Scientist: The target is a DUF192 domain-containing protein from Betaproteobacteria: MTSKANTIIHDSTGQALVTKLRHADSYFTRLRGLIGSPPLALQEGILISPCKQVHTHFMKYSIDVVFLDKHLTVINKIEAMPPWRVSSYVAVARYVLELPAYTAQDLEPADQLRLETR

The starting binder is a nanobody, numbered sequentially along its chain: EVQLVESGGGLVQPGGSLRLSCAASDYTFSTYAMGWYRQAPGKGREFVAAIRVSGDTYYADSVKGRFTISRDNSKNTVYLQMNSLRAEDTAVYYCAALNEDTGAVDYWGQGTQVTVSS

A model of the two together, with the target as the first chain:
Amino acid sequence: MTSKANTIIHDSTGQALVTKLRHADSYFTRLRGLIGSPPLALQEGILISPCKQVHTHFMKYSIDVVFLDKHLTVINKIEAMPPWRVSSYVAVARYVLELPAYTAQDLEPADQLRLETR
Amino acid sequence: EVQLVESGGGLVQPGGSLRLSCAASDYTFSTYAMGWYRQAPGKGREFVAAIRVSGDTYYADSVKGRFTISRDNSKNTVYLQMNSLRAEDTAVYYCAALNEDTGAVDYWGQGTQVTVSS
Repeated sequence: MTSKANTIIHDSTGQALVTKLRHADSYFTRLRGLIGSPPLALQEGILISPCKQVHTHFMKYSIDVVFLDKHLTVINKIEAMPPWRVSSYVAVARYVLELPAYTAQDLEPADQLRLETR
Repeated sequence: EVQLVESGGGLVQPGGSLRLSCAASDYTFSTYAMGWYRQAPGKGREFVAAIRVSGDTYYADSVKGRFTISRDNSKNTVYLQMNSLRAEDTAVYYCAALNEDTGAVDYWGQGTQVTVSS
């Protein structure tokens, strides 16, 4: 449904959280050429689907992790998740949005996100 | 769909050894990093060891020098050799399939009990 969208908007503010969105199908979207990918730059993000739990092993930097339900409503977030951690399992999550650390500071549970193509 | 089945747990005295195995049901095993985690009663699930697709290994400080992770892709199996076991190693041990690109934890095993007691 939302493949090809490149932008994530925070509805209440109208601000773009991500303008260079990468979609990651959690099962078979991985390519060996992506192993060891560089850190997320500003305005980049990864939307993982389906996903209910993440790890930061093998990372050298912290990231923000946002758990989203099937409607892209924020369930909760982990700010600056350090390397070598595993998140809680979030049963109601359908998506996880990974962002550079501290880019999700204004997101709160129940906030609505939307995908756009630009 | 991947199923992960752990085996090799049991009751062992302090200073003893056990070898855990985690067999995967799916040929995509070779595309995942594999991890071992453990959960003691009343505690959160903690990282023990991981092995990347490349073969690189990583260990929690608490197990370095005592535990060795290895994998055999021809058998779709990851192993955890646990030596010099201590009471603090008592836990349910879980294996997990870790997506190296996205950070998703795609699959968990059901766990195997390790009990270190005199």

Where does it sit?

Colleague: Its CDR3 loop runs along the target's Q53–H55 strand, beside a helical stretch carrying Y27 and R30. CDR2 and nearby residues surround the target's F58 and W84. These structures and all binding changes are computed, not measured. Each trial is compared with the parent, the best design so far. Edited residues are the binder's, and the partners they touch are the target's.

Scientist: D26 in CDR1 has no stable partner, and A104 in CDR3 grazes I48, C51 and the strand. Do D26T and A104T leave predicted binding unchanged?

Colleague: No, it goes down, and no reliable pose emerges. Branched threonine might fit poorly against the strand, but either edit could be responsible.

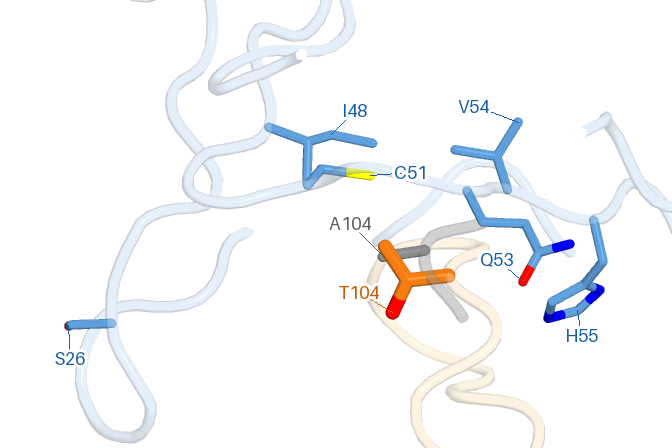
A104T near target I48, C51 and Q53–H55, with the old side chain gray, the new one orange and target residues blue. In every panel, a dashed line is a polar contact in that particular model; the text counts only contacts that most of the models share.

Scientist: In CDR2, R52 and Y58 both rest on the target's F58, and Y58 also meets W84. Are R52E and Y58F predicted to be beneficial, detrimental or neutral?

Colleague: Strongly detrimental, with no trustworthy pose. Glutamate may suit an aromatic face less well than arginine, though the lost tyrosine hydroxyl could also matter.

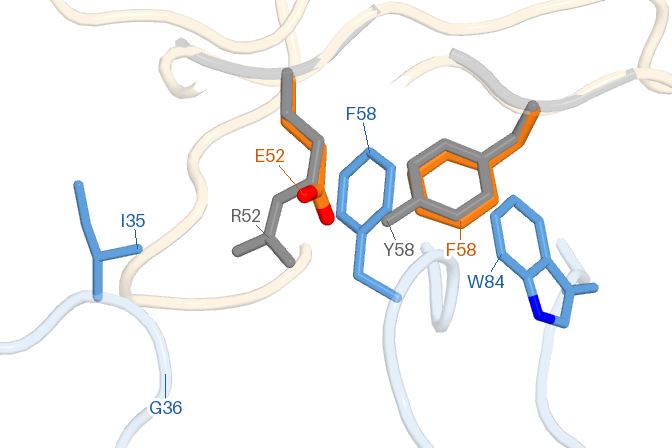
R52E and Y58F, overlaid on the parent's pose, near target F58 and W84.

Scientist: Y32 in CDR1 brushes S26, Y27 and R30, while D106 in CDR3 brushes S26. With Y32R and D106A, is modelled binding tighter or looser?

Colleague: Looser, and the pose is uncertain. Both edits make the binder more positive near the target's R30, so repulsion is plausible.

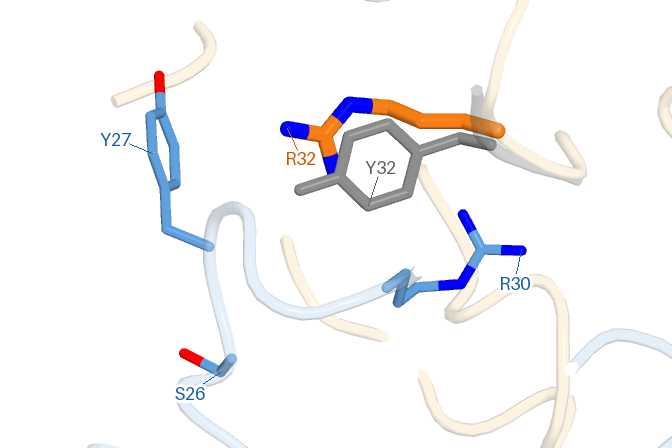
Y32R, overlaid on the parent's pose, near target S26, Y27 and R30.

Scientist: E100 in CDR3 lies against F58, and D26 has no regular contact. Would D26N with E100Y improve on the parent?

Colleague: No, it's a predicted setback. Each removes a negative charge, but without a dependable pose the cause stays open.

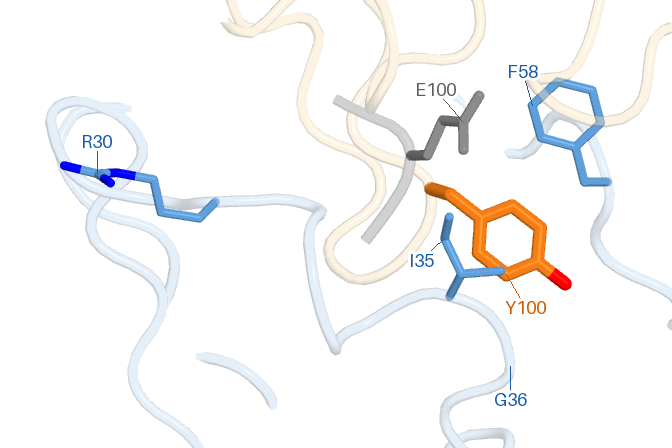
E100Y near target R30, I35 and F58.

Scientist: In CDR3, N99 hydrogen-bonds to R30 and, through its backbone, H55. D101 forms a salt bridge with R22, hydrogen-bonds to S37 and touches L34. A104 skims the strand. Do N99S, D101I and A104S favour binding?

Colleague: They are predicted to make little difference. S99 keeps only the backbone bond, I101 rests on G33, and S104 remains a light contact. The lost polar interactions may be dispensable, or offset by the new packing.

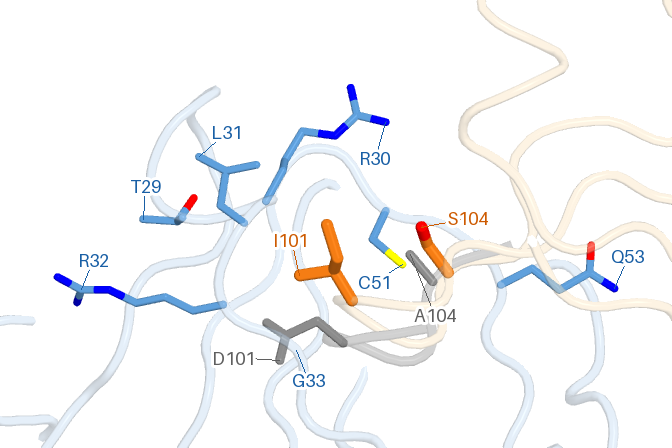
D101I and A104S near target G33, C51 and Q53.

Scientist: D101 still pairs with R22. V105, also in CDR3, bonds backbone to backbone with Q53 and lies along Q53–H55. What is expected from D101Y and V105I?

Colleague: Probably improved binding, so this becomes the parent. Y101 trades its old contacts for packing on L31 and backbone bonds with L34 and I35. I105 keeps its strand contacts and reaches V86, although the binder's T102 leaves A24. Extra nonpolar contact from either edit could explain the gain.

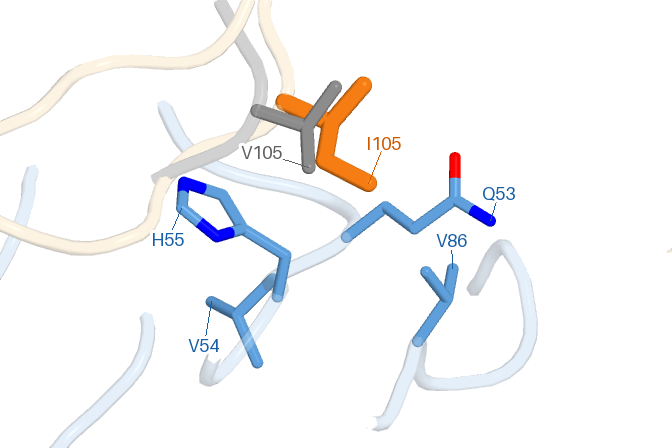
V105I near target Q53, V54, H55 and V86.

Scientist: A50 in CDR2 touches F58, and N99 now has just its backbone bond to H55. Do A50L and N99D leave computed binding unchanged?

Colleague: No, it goes up, and both carry forward. L50 reaches H57 and W84 as well as F58. D99 keeps the backbone bond and adds a salt bridge with R30. Better filling and charge pairing are both plausible contributors.

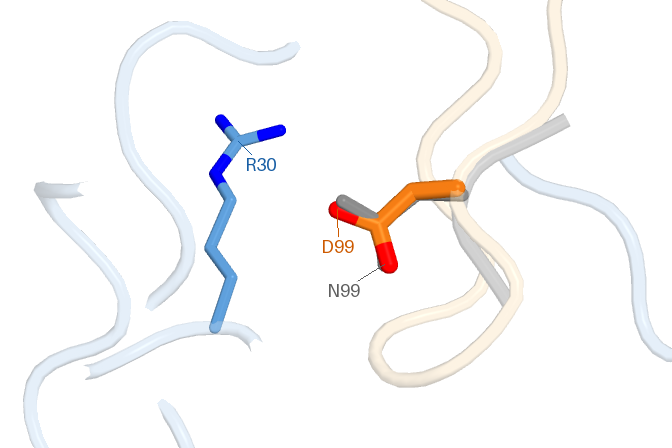
N99D near target R30.

Scientist: G103 in CDR3 bonds backbone to backbone with H55, and D106 now forms a salt bridge with R30. Which label fits G103D with D106Q?

Colleague: Heavily detrimental in the prediction, with no credible pose. Glutamine cannot make that salt bridge, and a side chain at 103 may crowd the strand pairing.

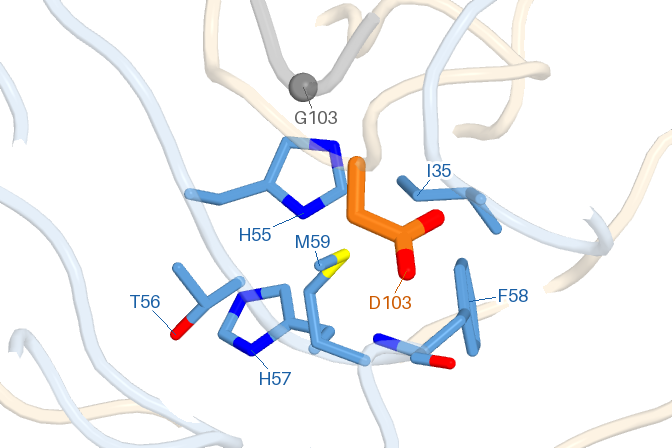
G103D, overlaid on the parent's pose, near target H55, T56, H57 and F58.

Scientist: D99 pairs with R30, while Y101 contacts L31, L34 and I35. Should D99W with Y101M bind more tightly or more loosely?

Colleague: More loosely, by the prediction. W99 keeps the H55 bond and spreads over Y27, R30 and L31, while M101 touches I35. The binder's E100 regains F58. That packing apparently fails to repay the lost salt bridge and 101's backbone bonds.

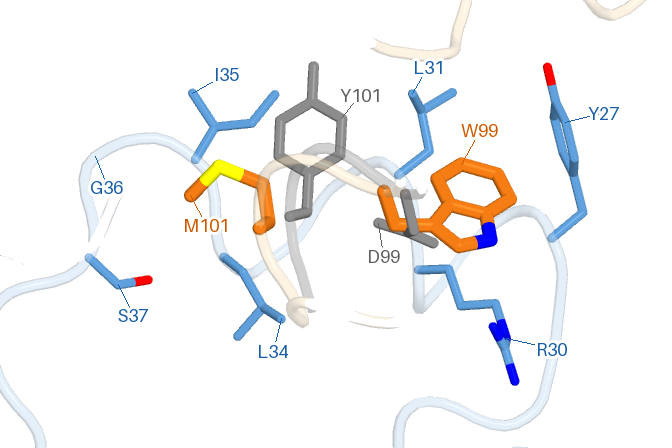
D99W and Y101M near target Y27, R30, L31 and I35.

Scientist: D99 holds R30 and H55, and A104 lightly meets R30, I48, C51 and the strand. Would D99Q with A104Y be an improvement?

Colleague: No, it's a large predicted setback, and the pose is unresolved. Tyrosine may be too bulky there, while glutamine removes a charge facing R30.

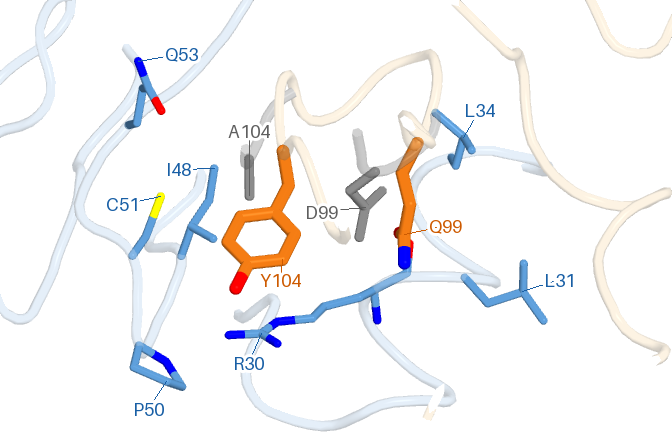
A104Y and D99Q near target R30, I48, C51 and Q53.

Scientist: R52 leans on F58, and D99 has its R30 salt bridge. Do R52Y and D99S favour or disfavour modelled binding?

Colleague: They strongly disfavour it. Y52 still meets F58 and S99 still bonds to H55, but the salt bridge goes. The binder's Y58 loses the target's F58, and its T31 loses Y27. Serine at 99 was tolerated in an earlier combination, so the cost may lie in losing the charge or in disturbing CDR2.

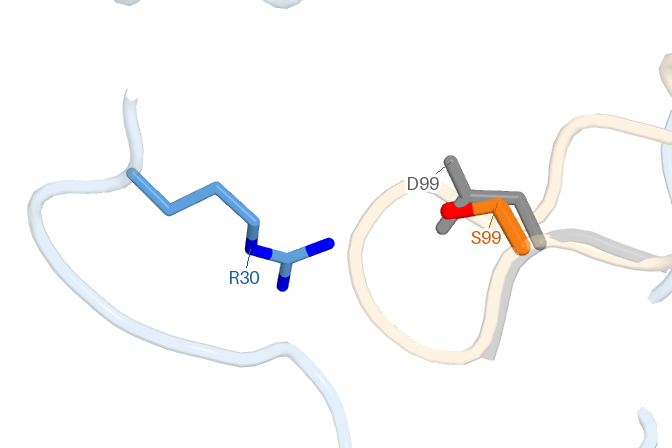
D99S near target R30.

Scientist: The binder's Y58 covers the target's F58 and W84, and Y101 lies against L31, bonding to L34 and I35. What is expected from Y58D and Y101R?

Colleague: Probably much diminished binding. D58 retains only W84, and R101 touches L34 without the backbone bonds. Replacing two rings with charges likely suits these largely nonpolar surfaces poorly.

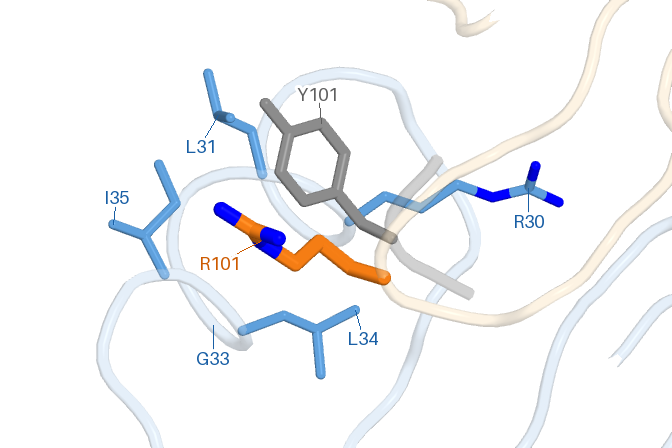
Y101R near target R30, L31 and L34.

Scientist: L50 contacts H57, F58 and W84, A104 sits loosely by I48 and C51, and D106 pairs with R30. Do L50A, A104N and D106P leave predicted binding unchanged?

Colleague: No, it goes up, making this the parent. A50 only grazes F58 and P106 has no lasting partner, but N104 nestles against I48 and C51 and hydrogen-bonds to P50's backbone. Both salt bridges to R30 disappear, the binder's T31 gains a hydrogen bond to it, and Y101 shifts. Asparagine's fit or proline's stiffening of the loop may be responsible. Neither the leucine nor those bridges seems essential.

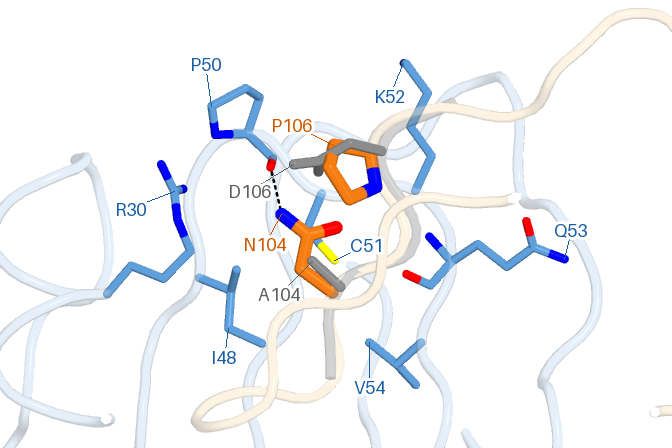
A104N and D106P near target R30, I48, P50 and C51.

Scientist: A33 in CDR1 touches F58. Y101 now hydrogen-bonds to R22 and lies among T29, G33, S37 and I46. How would you label A33I with Y101N?

Colleague: Markedly detrimental, as modelled. I33 keeps F58, but N101 moves to L31 and L34's backbone. The binder's T28 and T31 lose helix packing, although D99 regains its salt bridge. Asparagine may be too small to replace the ring, or isoleucine may displace CDR1.

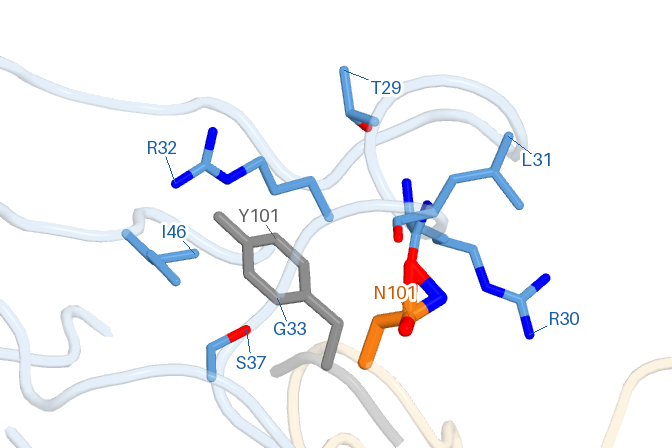
Y101N near target T29, L31, G33, S37 and I46.

Scientist: T28 in CDR1 touches Y27 and hydrogen-bonds to R30, while R52 rests on F58. Is predicted binding tighter or looser with T28F and R52L?

Colleague: Looser. F28 and L52 keep the packing partners, but phenylalanine has no hydroxyl to bond with R30. That loss, or the shorter side chain at 52, may explain it.

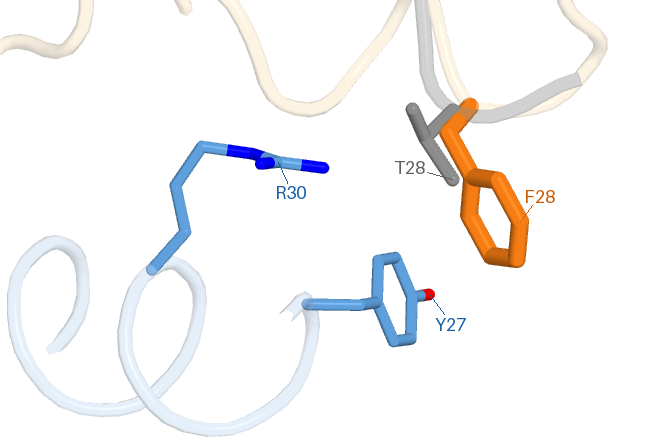
T28F near target Y27 and R30.

Scientist: T31 in CDR1 contacts Y27, R30 and L31, with a hydrogen bond to R30, and R52 is still on F58. Would T31I with R52I improve matters?

Colleague: No, it's a major predicted setback. I52 keeps F58, but I31 only touches R30. The binder's T28 loses Y27, and its V53 and E100 lose L34. Threonine's hydroxyl may help seat the binder on the helix, though the edit at 52 shares suspicion.

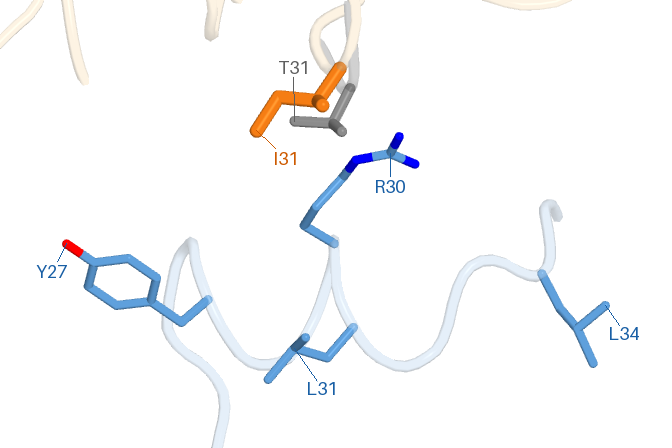
T31I near target Y27, R30, L31 and L34.

Scientist: Which design comes out best overall?

Colleague: The one carrying N99D, D101Y, A104N, V105I and D106P, with alanine restored at 50. It has a confident modelled interface and is predicted to bind far better than the start: EVQLVESGGGLVQPGGSLRLSCAASDYTFSTYAMGWYRQAPGKGREFVAAIRVSGDTYYADSVKGRFTISRDNSKNTVYLQMNSLRAEDTAVYYCAALDEYTGNIPYWGQGTQVTVSS

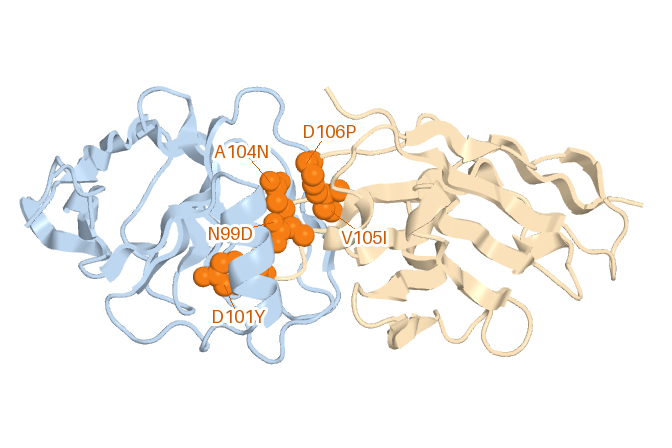
The final complex, target pale blue and binder pale orange, with side chains that differ from the start as orange spheres.

Scientist: So what does this target want from a binder?

Colleague: The predictions favour a CDR3 that bonds to the target's Q53–H55 strand through the backbone at 99, 103 and 105. They favour glycine at 103, isoleucine at 105 reaching V86, asparagine at 104 bonding to P50, and tyrosine at 101, with proline accepted at 106. Framework Y37 and W108 add hydrogen bonds to the target's H57 and Q53.

Around the target's R30, they favour the hydrogen-bonding T28, T31 and Y32, plus aspartate at 99, even without a salt bridge. Around its F58 and W84, they favour keeping the binder's A33, R52 and Y58.

They discourage replacing R52, adding positive charge near R30, putting bulk at 103 or a ring at 104, and swapping the CDR1 threonines for hydrophobic residues. Every trial combines edits, so each single-position preference remains an inference.